Q: The target is a HEAT repeat domain-containing protein: MHWSLSERNNMDRPERSEFDSVDPAPPSENKDIVSLRTSLCNEKERMFLRMRALFSLRNIGGKEAVDALAAAFESDSALLKHEIAYVMGQMQDSSAVPHLIDRLADMNEDVMVRHEAAEALGAIGDRVAMATLEEYVNDESVVVAESCEVAIDLLDYVSSKRLDYSQ

The starting nanobody, numbered sequentially like the target, is: QVQLQESGGGLVQAGGSLRLSCAASGFTVSDYYMGWYRQAPGKEREFVAWILRSGTTLYADSVKGRFTISRDNAKNTVYLQMNSLKPEDTAVYYCARDNWGSETGDLYWGQGTQVTVSS

In silico complex, binder last:
């Protein structure tokens, strides 16, 4: 019994954009999660190749891929960690929520990572994150505080839209 | 060897309180996401509470405000304080460790402790 993916995957979620996007690196053709995790977590590997692993893991999806992505939150690279949080928001998999909460709640983490974690929590749309977002909505960092505000509003918007059919 | 040993279950009247303990060995509880799940007869096992590596706590809506998860890192133990208990809280309560860093991603479970709330 996991952080109950099937139960949480049945909730309403924010809509995905209609526009195609261009990723910073094409996904690796390698589909082996263990190998991709190794490449992603290798601090000596070229950033482009680490990002290729990142986007391959995003496309594979599921808790195992999310956990592999989360392993690289130990990286020294704020850029890489920002991209990990960003793709977790794209994946909309509730198994990422505890990892993103830990990034947002770490006051020693780079603010670029913390703000993206807050935005990703909003994009995932799991309301279990609401209390944490509210805790940091008045953060010392303006970008973190504003990201929490947007994420809270997005969570509320989705709930309001679902219930606003009688108007 | 990773082990989780729950204790503190029992029979309690509605409105009463219980404190569950989960003594862990073979790993450090603060390095993992730790949690409590419960399973009532004939129902699926459901999330109750988590404590994250940061110390952030998460609760199921059905227990928020009544239950408190905590940990004591010196004792390598996770607790669930259950207040204002209701008959619908009757279940086997399981301590769990999230293996988020493993290739399988499966939860590691304790054996469970029975909680029975009489009306």
């Amino acid at each position: 019994m996991h952080w109950s993916l099937s139960e949480r995957n049945n909730m309403d979620r924010p809509e995905r954009s209609e526009f195609d996007s261009v990723d910073p690196a094409p996904p690796s053709e390698n589909k082996d999660i263990v190998s991709l995790r190794t490449s992603l977590c290798n601090e000596k590997e070229r950033m482009f190749l680490r990002m290729r692993a990142l986007f391959s893991l995003r496309n594979i999806g599921g808790k195992e891929a999310v956990d592999a992505l989360a392993a690289a939150f130990e990286s020294d690279s704020a850029l890489l960690k920002h991209e990990i949080a960003y793709v977790m928001g794209q994946m909309q998999d509730s198994s990422a929520v505890p990892h993103l909460i830990d990034r947002l709640a770490d006051m020693n983490e780079d603010v670029m990572v913390r703000h993206e974690a807050a935005e990703a929590l909003g994009a995932i749309g799991d309301r279990v994150a609401m209390a944490t977002l509210e805790e940091y909505v008045n953060d010392e960092s303006v970008v973190v505080a504003e990201s929490c505000e947007v994420a809270i509003d997005l969570l509320d918007y989705v709930s309001s839209k679902r219930l606003d059919y009688s108007q | 060897q990773v082990q989780l040993q729950e204790s503190g279950g029992g029979l309690v009247q509605a409105g009463g309180s219980l404190r569950l303990s989960c003594a862990a060995s073979g790993f450090t509880v603060s390095d993992y996401y730790m949690g409590w799940y419960r399973q009532a007869p004939g129902k699926e096992r459901e999330f109750v509470a988590w404590i994250l590596r940061s110390g952030t706590t998460l609760y199921a809506d059905s227990v928020k405000g009544r239950f408190t998860i905590s940990r004591d890192n010196a004792k390598n133990t996770v607790y669930l304080q259950m207040n204002s208990l209701k008959p619908e809280d009757t279940a086997v309560y399981y301590c769990a460790r999230d293996n988020w860093g493993s290739e399988t991603g499966d939860l590691y479970w304790g054996q469970g402790t029975q909680v029975t709330v009489s009306s």

A: All structures and binding outcomes here are computed predictions, untested by experiment.

Q: Binder L52 in CDR2 rests against target P98, I101 and D102. Is L52->F neutral for binding?

A: No, it's predicted to be very detrimental, and no reliable pose emerges. The ring may be too bulky there.

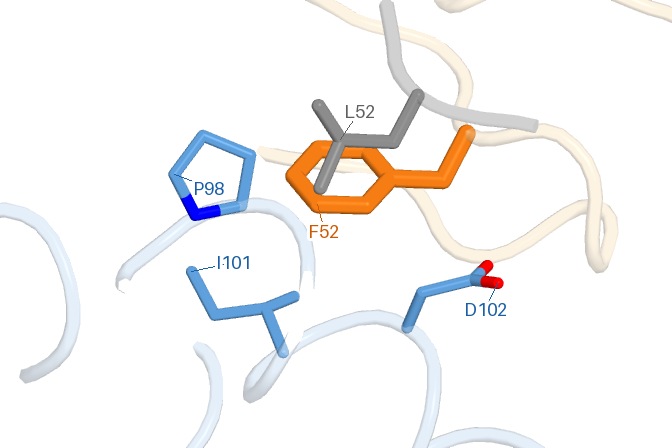
L52->F beside target P98, I101 and D102, with the old side chain gray, the new orange and target residues blue. In every panel, a dashed line is a polar contact in that particular model; the text counts only contacts that most of the models share.

Q: Binder E103 in CDR3 touches target V34. Does the E103->V variant hold on as well?

A: Yes, and better in the model, so it becomes the parent for further swaps. Valine lies against target R37, perhaps suiting the nonpolar stretch of its side chain. Shedding a charge near target E64 and D67 may also help.

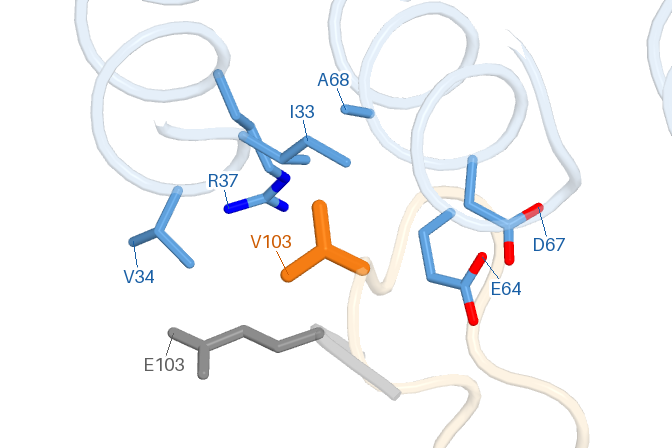
E103->V with target V34, R37, E64 and D67.

Q: Binder Y33 in CDR1 hydrogen-bonds to target H99 and touches D102; binder L58 in CDR2 meets target W3 and P98. Would dropping Y33->F plus L58->V mean missing a better binder?

A: No, predicted binding declines. The pose shifts, F33 touches target P98 and H99 without the hydrogen bond, and V58 meets target V128. Either swap could be responsible.

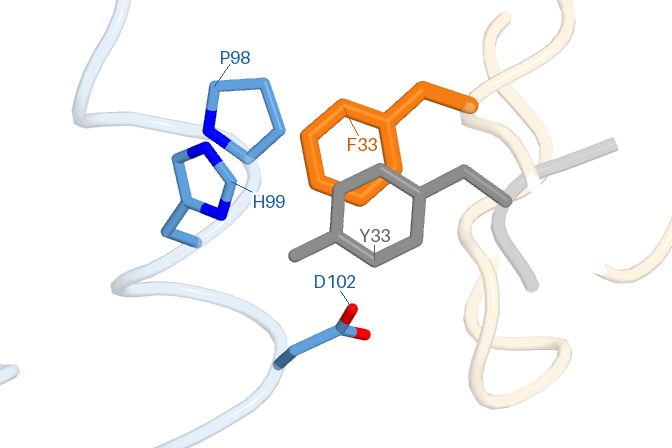
Y33->F with target P98, H99 and D102.

Q: In the binder's CDR3, G105 has no steady contact and L107 touches target H2. Is G105->Y plus L107->Y neutral?

A: No, it's modelled as detrimental. Y105 reaches target E64, while Y107 keeps target H2 and hydrogen-bonds to the backbone of W3. These added contacts don't explain the decline.

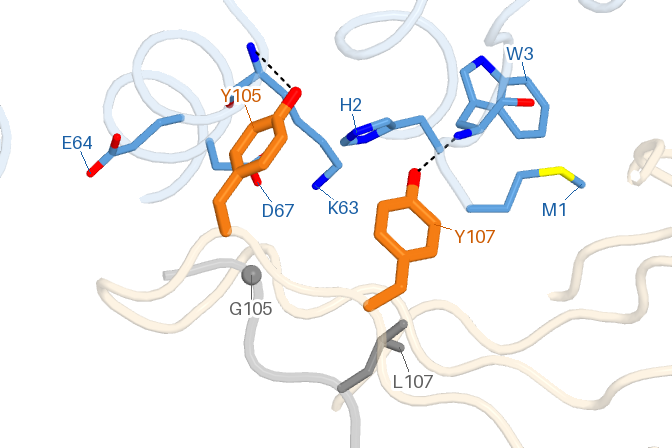
G105->Y and L107->Y with target H2, W3, K63 and E64.

Q: Does Y33->F alone, at the contact with target H99 and D102, hold on as well as the parent?

A: No, it's predicted to hold less well. The ring still lies against target H99 and D102, and adds P98, so the missing hydroxyl's bond to H99 is the likely cost.

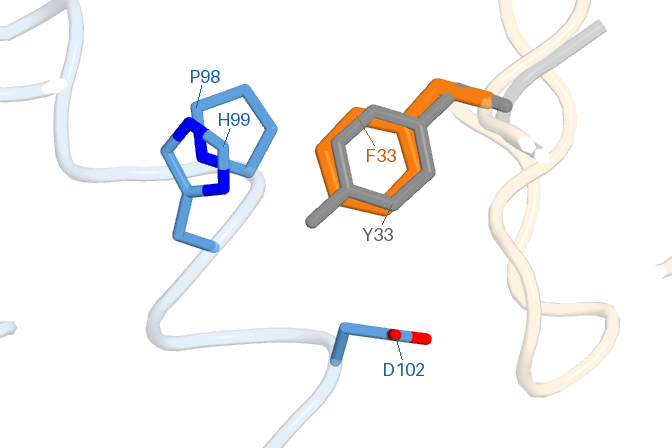
Y33->F beside target P98, H99 and D102.

Q: In CDR3, binder W100 sits against target A70 and H99, and binder G101 makes a backbone hydrogen bond to target R37. Would I lose a better binder by skipping W100->T plus G101->P?

A: No, computed binding falls sharply. T100 finds no lasting contact, and P101 only grazes target A71 and E74. Losing tryptophan's broad surface is a plausible cause, though the swaps aren't separated.

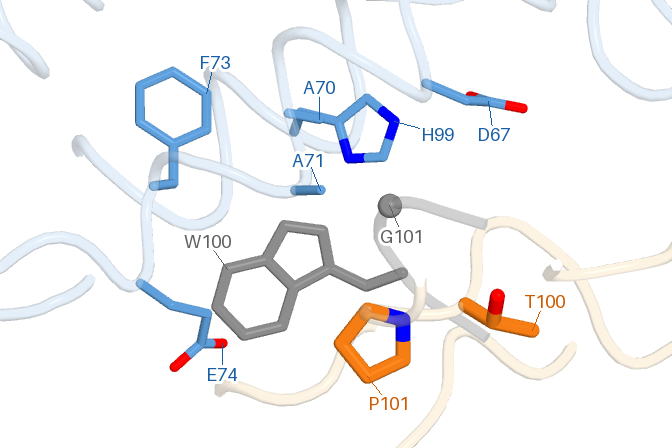
W100->T and G101->P with target A70, A71, E74 and H99.

Q: Binder L58 touches target W3 and P98, and binder G101 bonds to target R37. Is pairing L58->V with G101->P neutral?

A: No, it's predicted to be beneficial, and both swaps join the parent. P101 keeps the backbone bond and V58 meets target V128. The pose shifts, bringing framework R45 and F47 against target W3 and V128 respectively, while binder R53 loses its links to target E74 and D102. Proline may stiffen the loop, but neither swap can take sole credit.

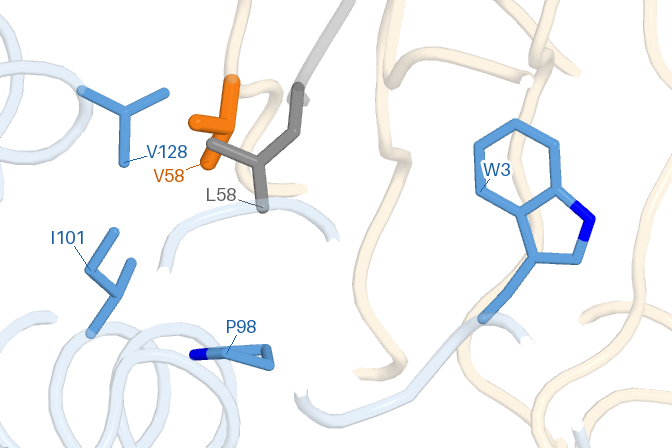
L58->V with target W3, P98, I101 and V128.

Q: Binder D98 in CDR3 forms a salt bridge with target K63, close to the like-charged D67. Does D98->S hold on as well?

A: No, its modelled grip is far weaker. Serine has no steady partner, the pose moves, and the new framework contacts go, as does binder W100's bond to the target D67 backbone. The salt bridge may steady this particular parent's pose.

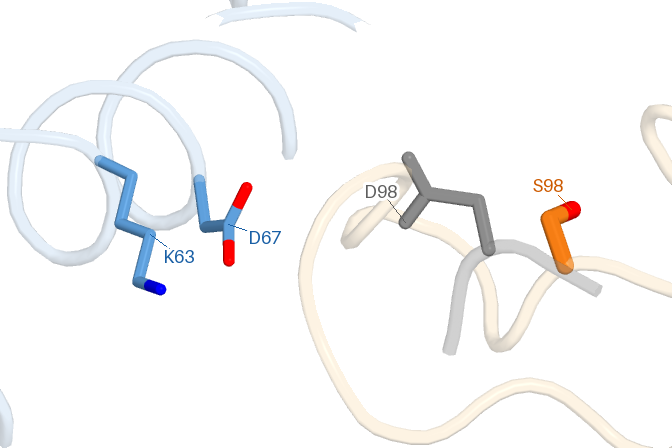
D98->S with target K63 and D67.

Q: Binder D98 pairs with target K63, while binder W100 bonds to target D67 and covers A70, A71 and H99. Would dropping D98->R plus W100->Y forfeit a better binder?

A: No, predicted binding is far worse, with no dependable pose. Arginine might repel target K63, and tyrosine might fill tryptophan's place poorly.

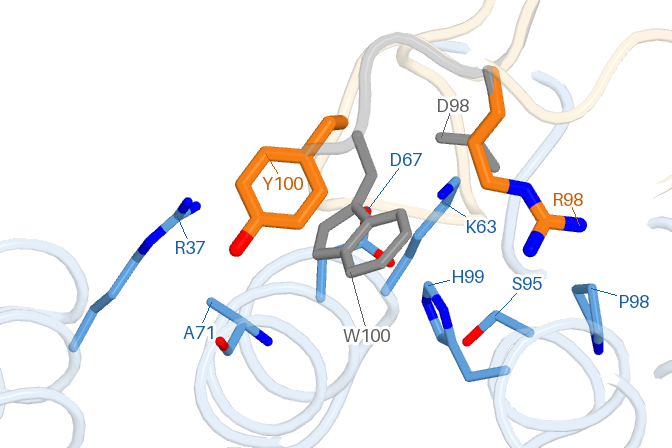
D98->R and W100->Y laid onto the parent's pose, with target K63, D67, A71 and H99.

Q: Binder W100 has those same contacts, and binder G105 just brushes target K63 and D67. Is W100->L plus G105->D neutral?

A: No, it's computed to be very harmful. Neither new residue keeps a contact. Leucine lacks the flat ring and its hydrogen-bond donor, and aspartate adds charge near target E64 and D67; either could matter.

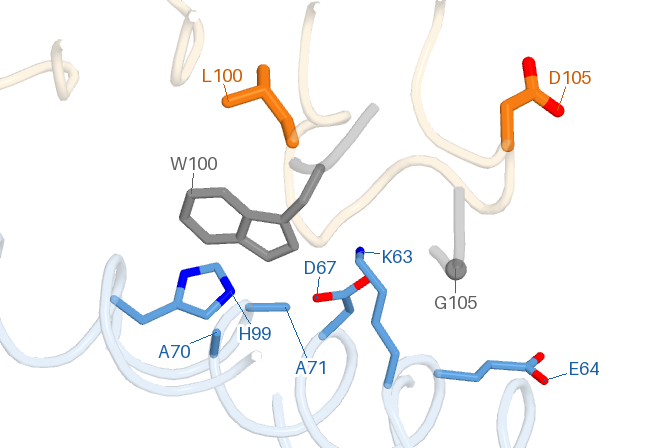
W100->L and G105->D with target K63, E64, D67, A70 and H99.

Q: Binder Y59 in CDR2 only skims target V128. Does Y59->F hold on as well?

A: Yes, about as well in the prediction, and the parent stays. Phenylalanine skims the same residue, suggesting this hydroxyl contributes little.

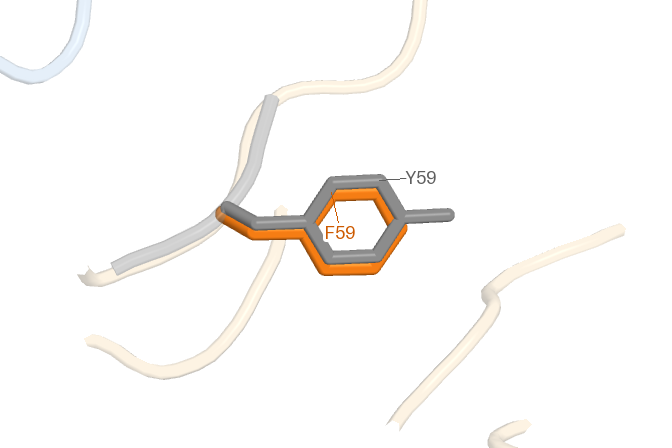
Y59->F, with no target residue near enough to draw.

Q: Binder W50 in CDR2 leans on target P98, and binder D106 in CDR3 grazes target K63. Would omitting W50->Q plus D106->P mean missing a better binder?

A: No, expected binding drops steeply, and no convincing pose forms. Removing the aromatic ring may undermine the binding surface, or proline may distort CDR3.

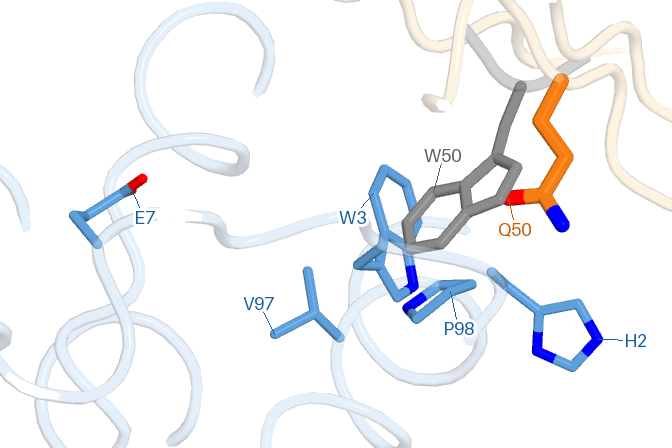
W50->Q with target H2, W3 and P98.

Q: Binder T56 in CDR2 rests on target I101. Is T56->A neutral?

A: No, it's predicted to be highly beneficial, making this the parent. Alanine only brushes target I101 and A105, but the pose shifts. Binder R53 regains its salt bridge to target E74 and backbone bond to target D102, which binder Y33 also touches again. The binder gives up its recent framework contacts and D98's salt bridge. A smaller side chain may let CDR2 settle more favorably.

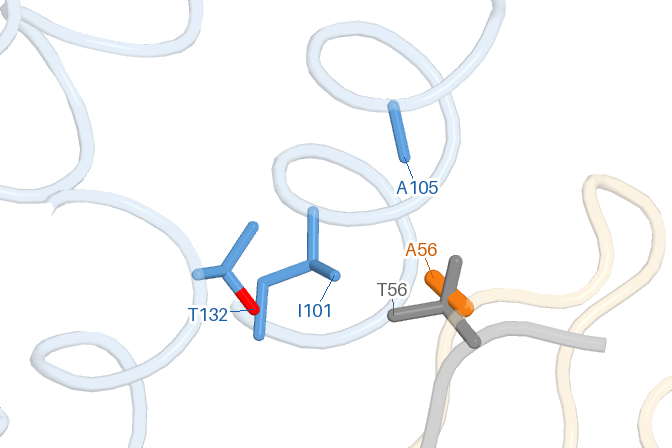
T56->A with target I101, A105 and T132.

Q: Binder L52 touches target P98, I101 and D102, while binder D98 now lacks a steady partner. Does L52->V plus D98->E hold on as well?

A: No, far less well in the model. V52 loses target I101, and E98 bridges to target K63 but sits near D67. Valine may be too short, though charge repulsion could contribute.

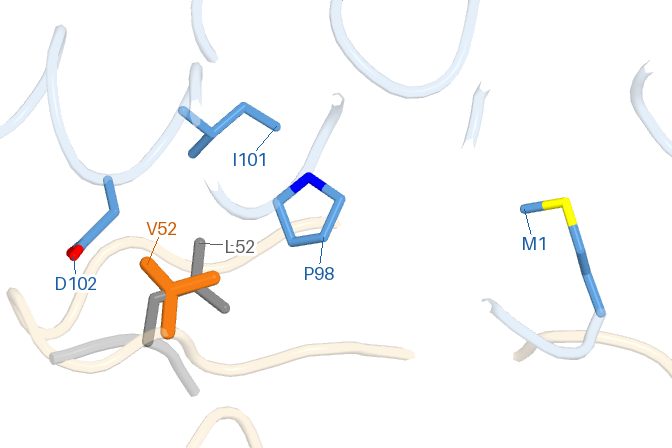
L52->V with target P98, I101 and D102.

Q: Binder S54 in CDR2 makes side-chain and backbone hydrogen bonds to target D102, and touches target A105 and D106. Would dropping S54->N cost me a better binder?

A: No, predicted binding declines greatly. Asparagine only grazes those residues, and binder R53 trades its backbone bond to target D102 for a salt bridge. Serine's short reach probably suits a tight hydrogen-bond geometry.

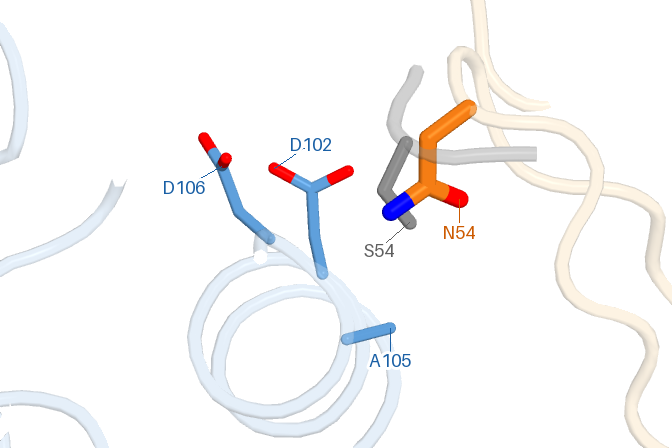
S54->N with target D102, A105 and D106.

Q: Binder D98 has no lasting contact in this parent. Is D98->I neutral?

A: Yes, roughly neutral as modelled, so the parent stays. Isoleucine finds no partner either, and a pose shift moves binder W100 from target D67 and A70 toward E74. Aspartate seems to matter less once its salt bridge is absent.

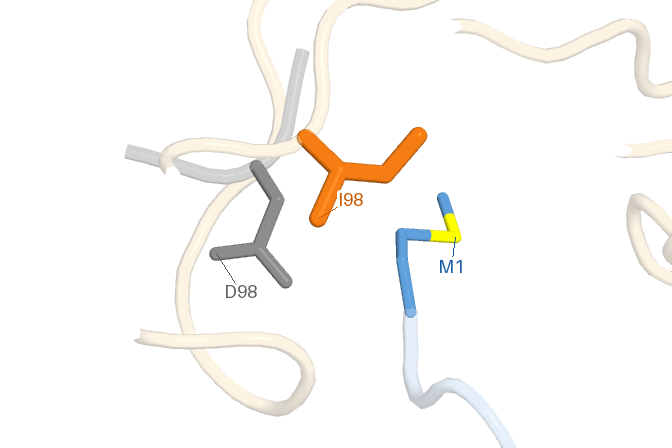
D98->I with target M1.

Q: Binder L52 meets target P98, I101 and D102, and binder L107 meets target H2. Does L52->D plus L107->V hold on as well?

A: No, it's predicted to hold far less well, with no trustworthy pose. A negative charge against a nonpolar patch beside target D102 is the likelier problem, though it isn't isolated.

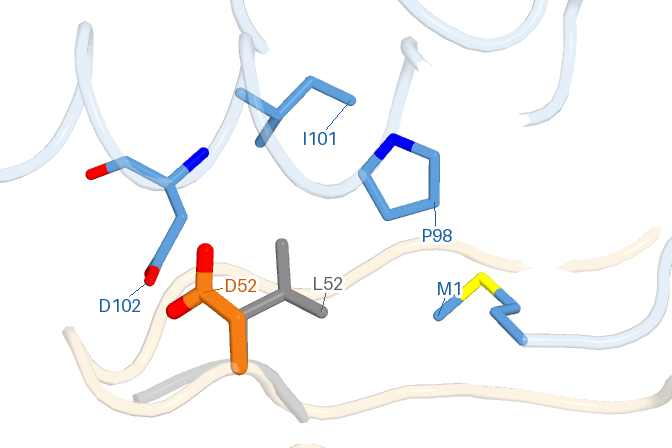
L52->D laid onto the parent's pose, with target P98, I101 and D102.

Q: Binder W50 now has no stable contact, while binder S54 bonds to target D102. Would skipping W50->S plus S54->N mean missing a better binder?

A: No, computed binding is far worse, and the pose is unresolved. S54->N is very harmful alone but retains a pose, so W50 may provide structural support.

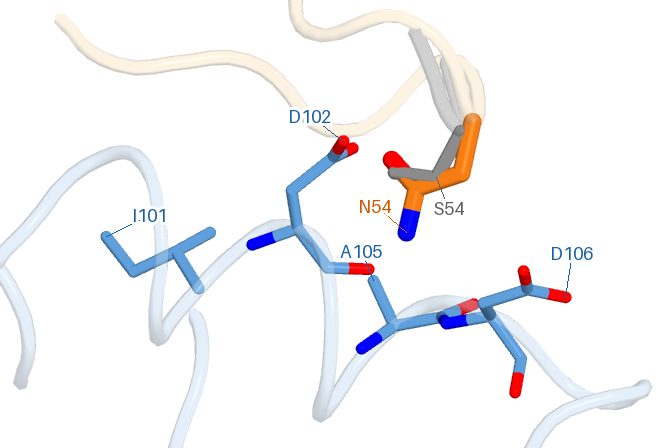
S54->N laid onto the parent's pose, with target I101, D102, A105 and D106.

Q: Which variant ranks best overall?

A: The one carrying T56->A, L58->V, G101->P and E103->V. Its interface is confidently modelled, and it's predicted to bind far better than the start: QVQLQESGGGLVQAGGSLRLSCAASGFTVSDYYMGWYRQAPGKEREFVAWILRSGATVYADSVKGRFTISRDNAKNTVYLQMNSLKPEDTAVYYCARDNWPSVTGDLYWGQGTQVTVSS

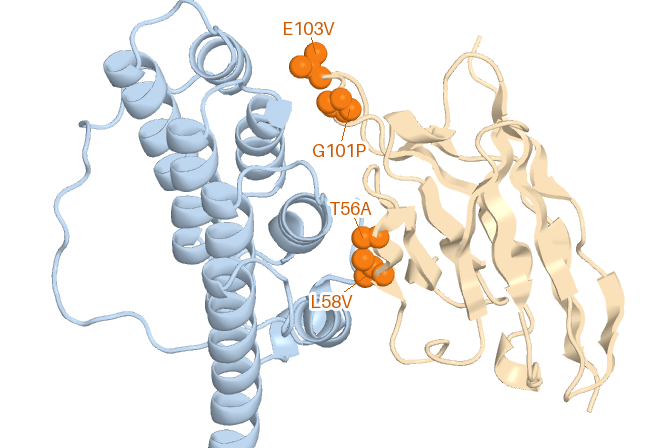
The final complex, with the target pale blue, the binder pale orange and side chains differing from the start as orange spheres.

Q: What does this target want from a binder?

A: The predictions favor a close fit along the target helix bearing P98, H99, I101 and D102. On the binder, that means tyrosine at 33 to bond with target H99, a medium-sized nonpolar leucine at 52, and serine at 54 to bond with target D102. Binder R53 reaches target E74, and alanine is preferred to threonine at 56.

In CDR3, they favor tryptophan at 100 across target D67, A70, A71 and H99, and valine over glutamate at 103, beside target R37. Binder P101 and V58 help as a pair, while binder F47, V58 and L107 cover target H2 and W3.

They argue against removing binder Y33's hydroxyl or putting asparagine at 54. Every variant replacing binder W50, L52 or W100 fares far worse, although most carry another swap. Position 59 tolerates phenylalanine, and binder D98 appears replaceable only when the pose doesn't use its salt bridge.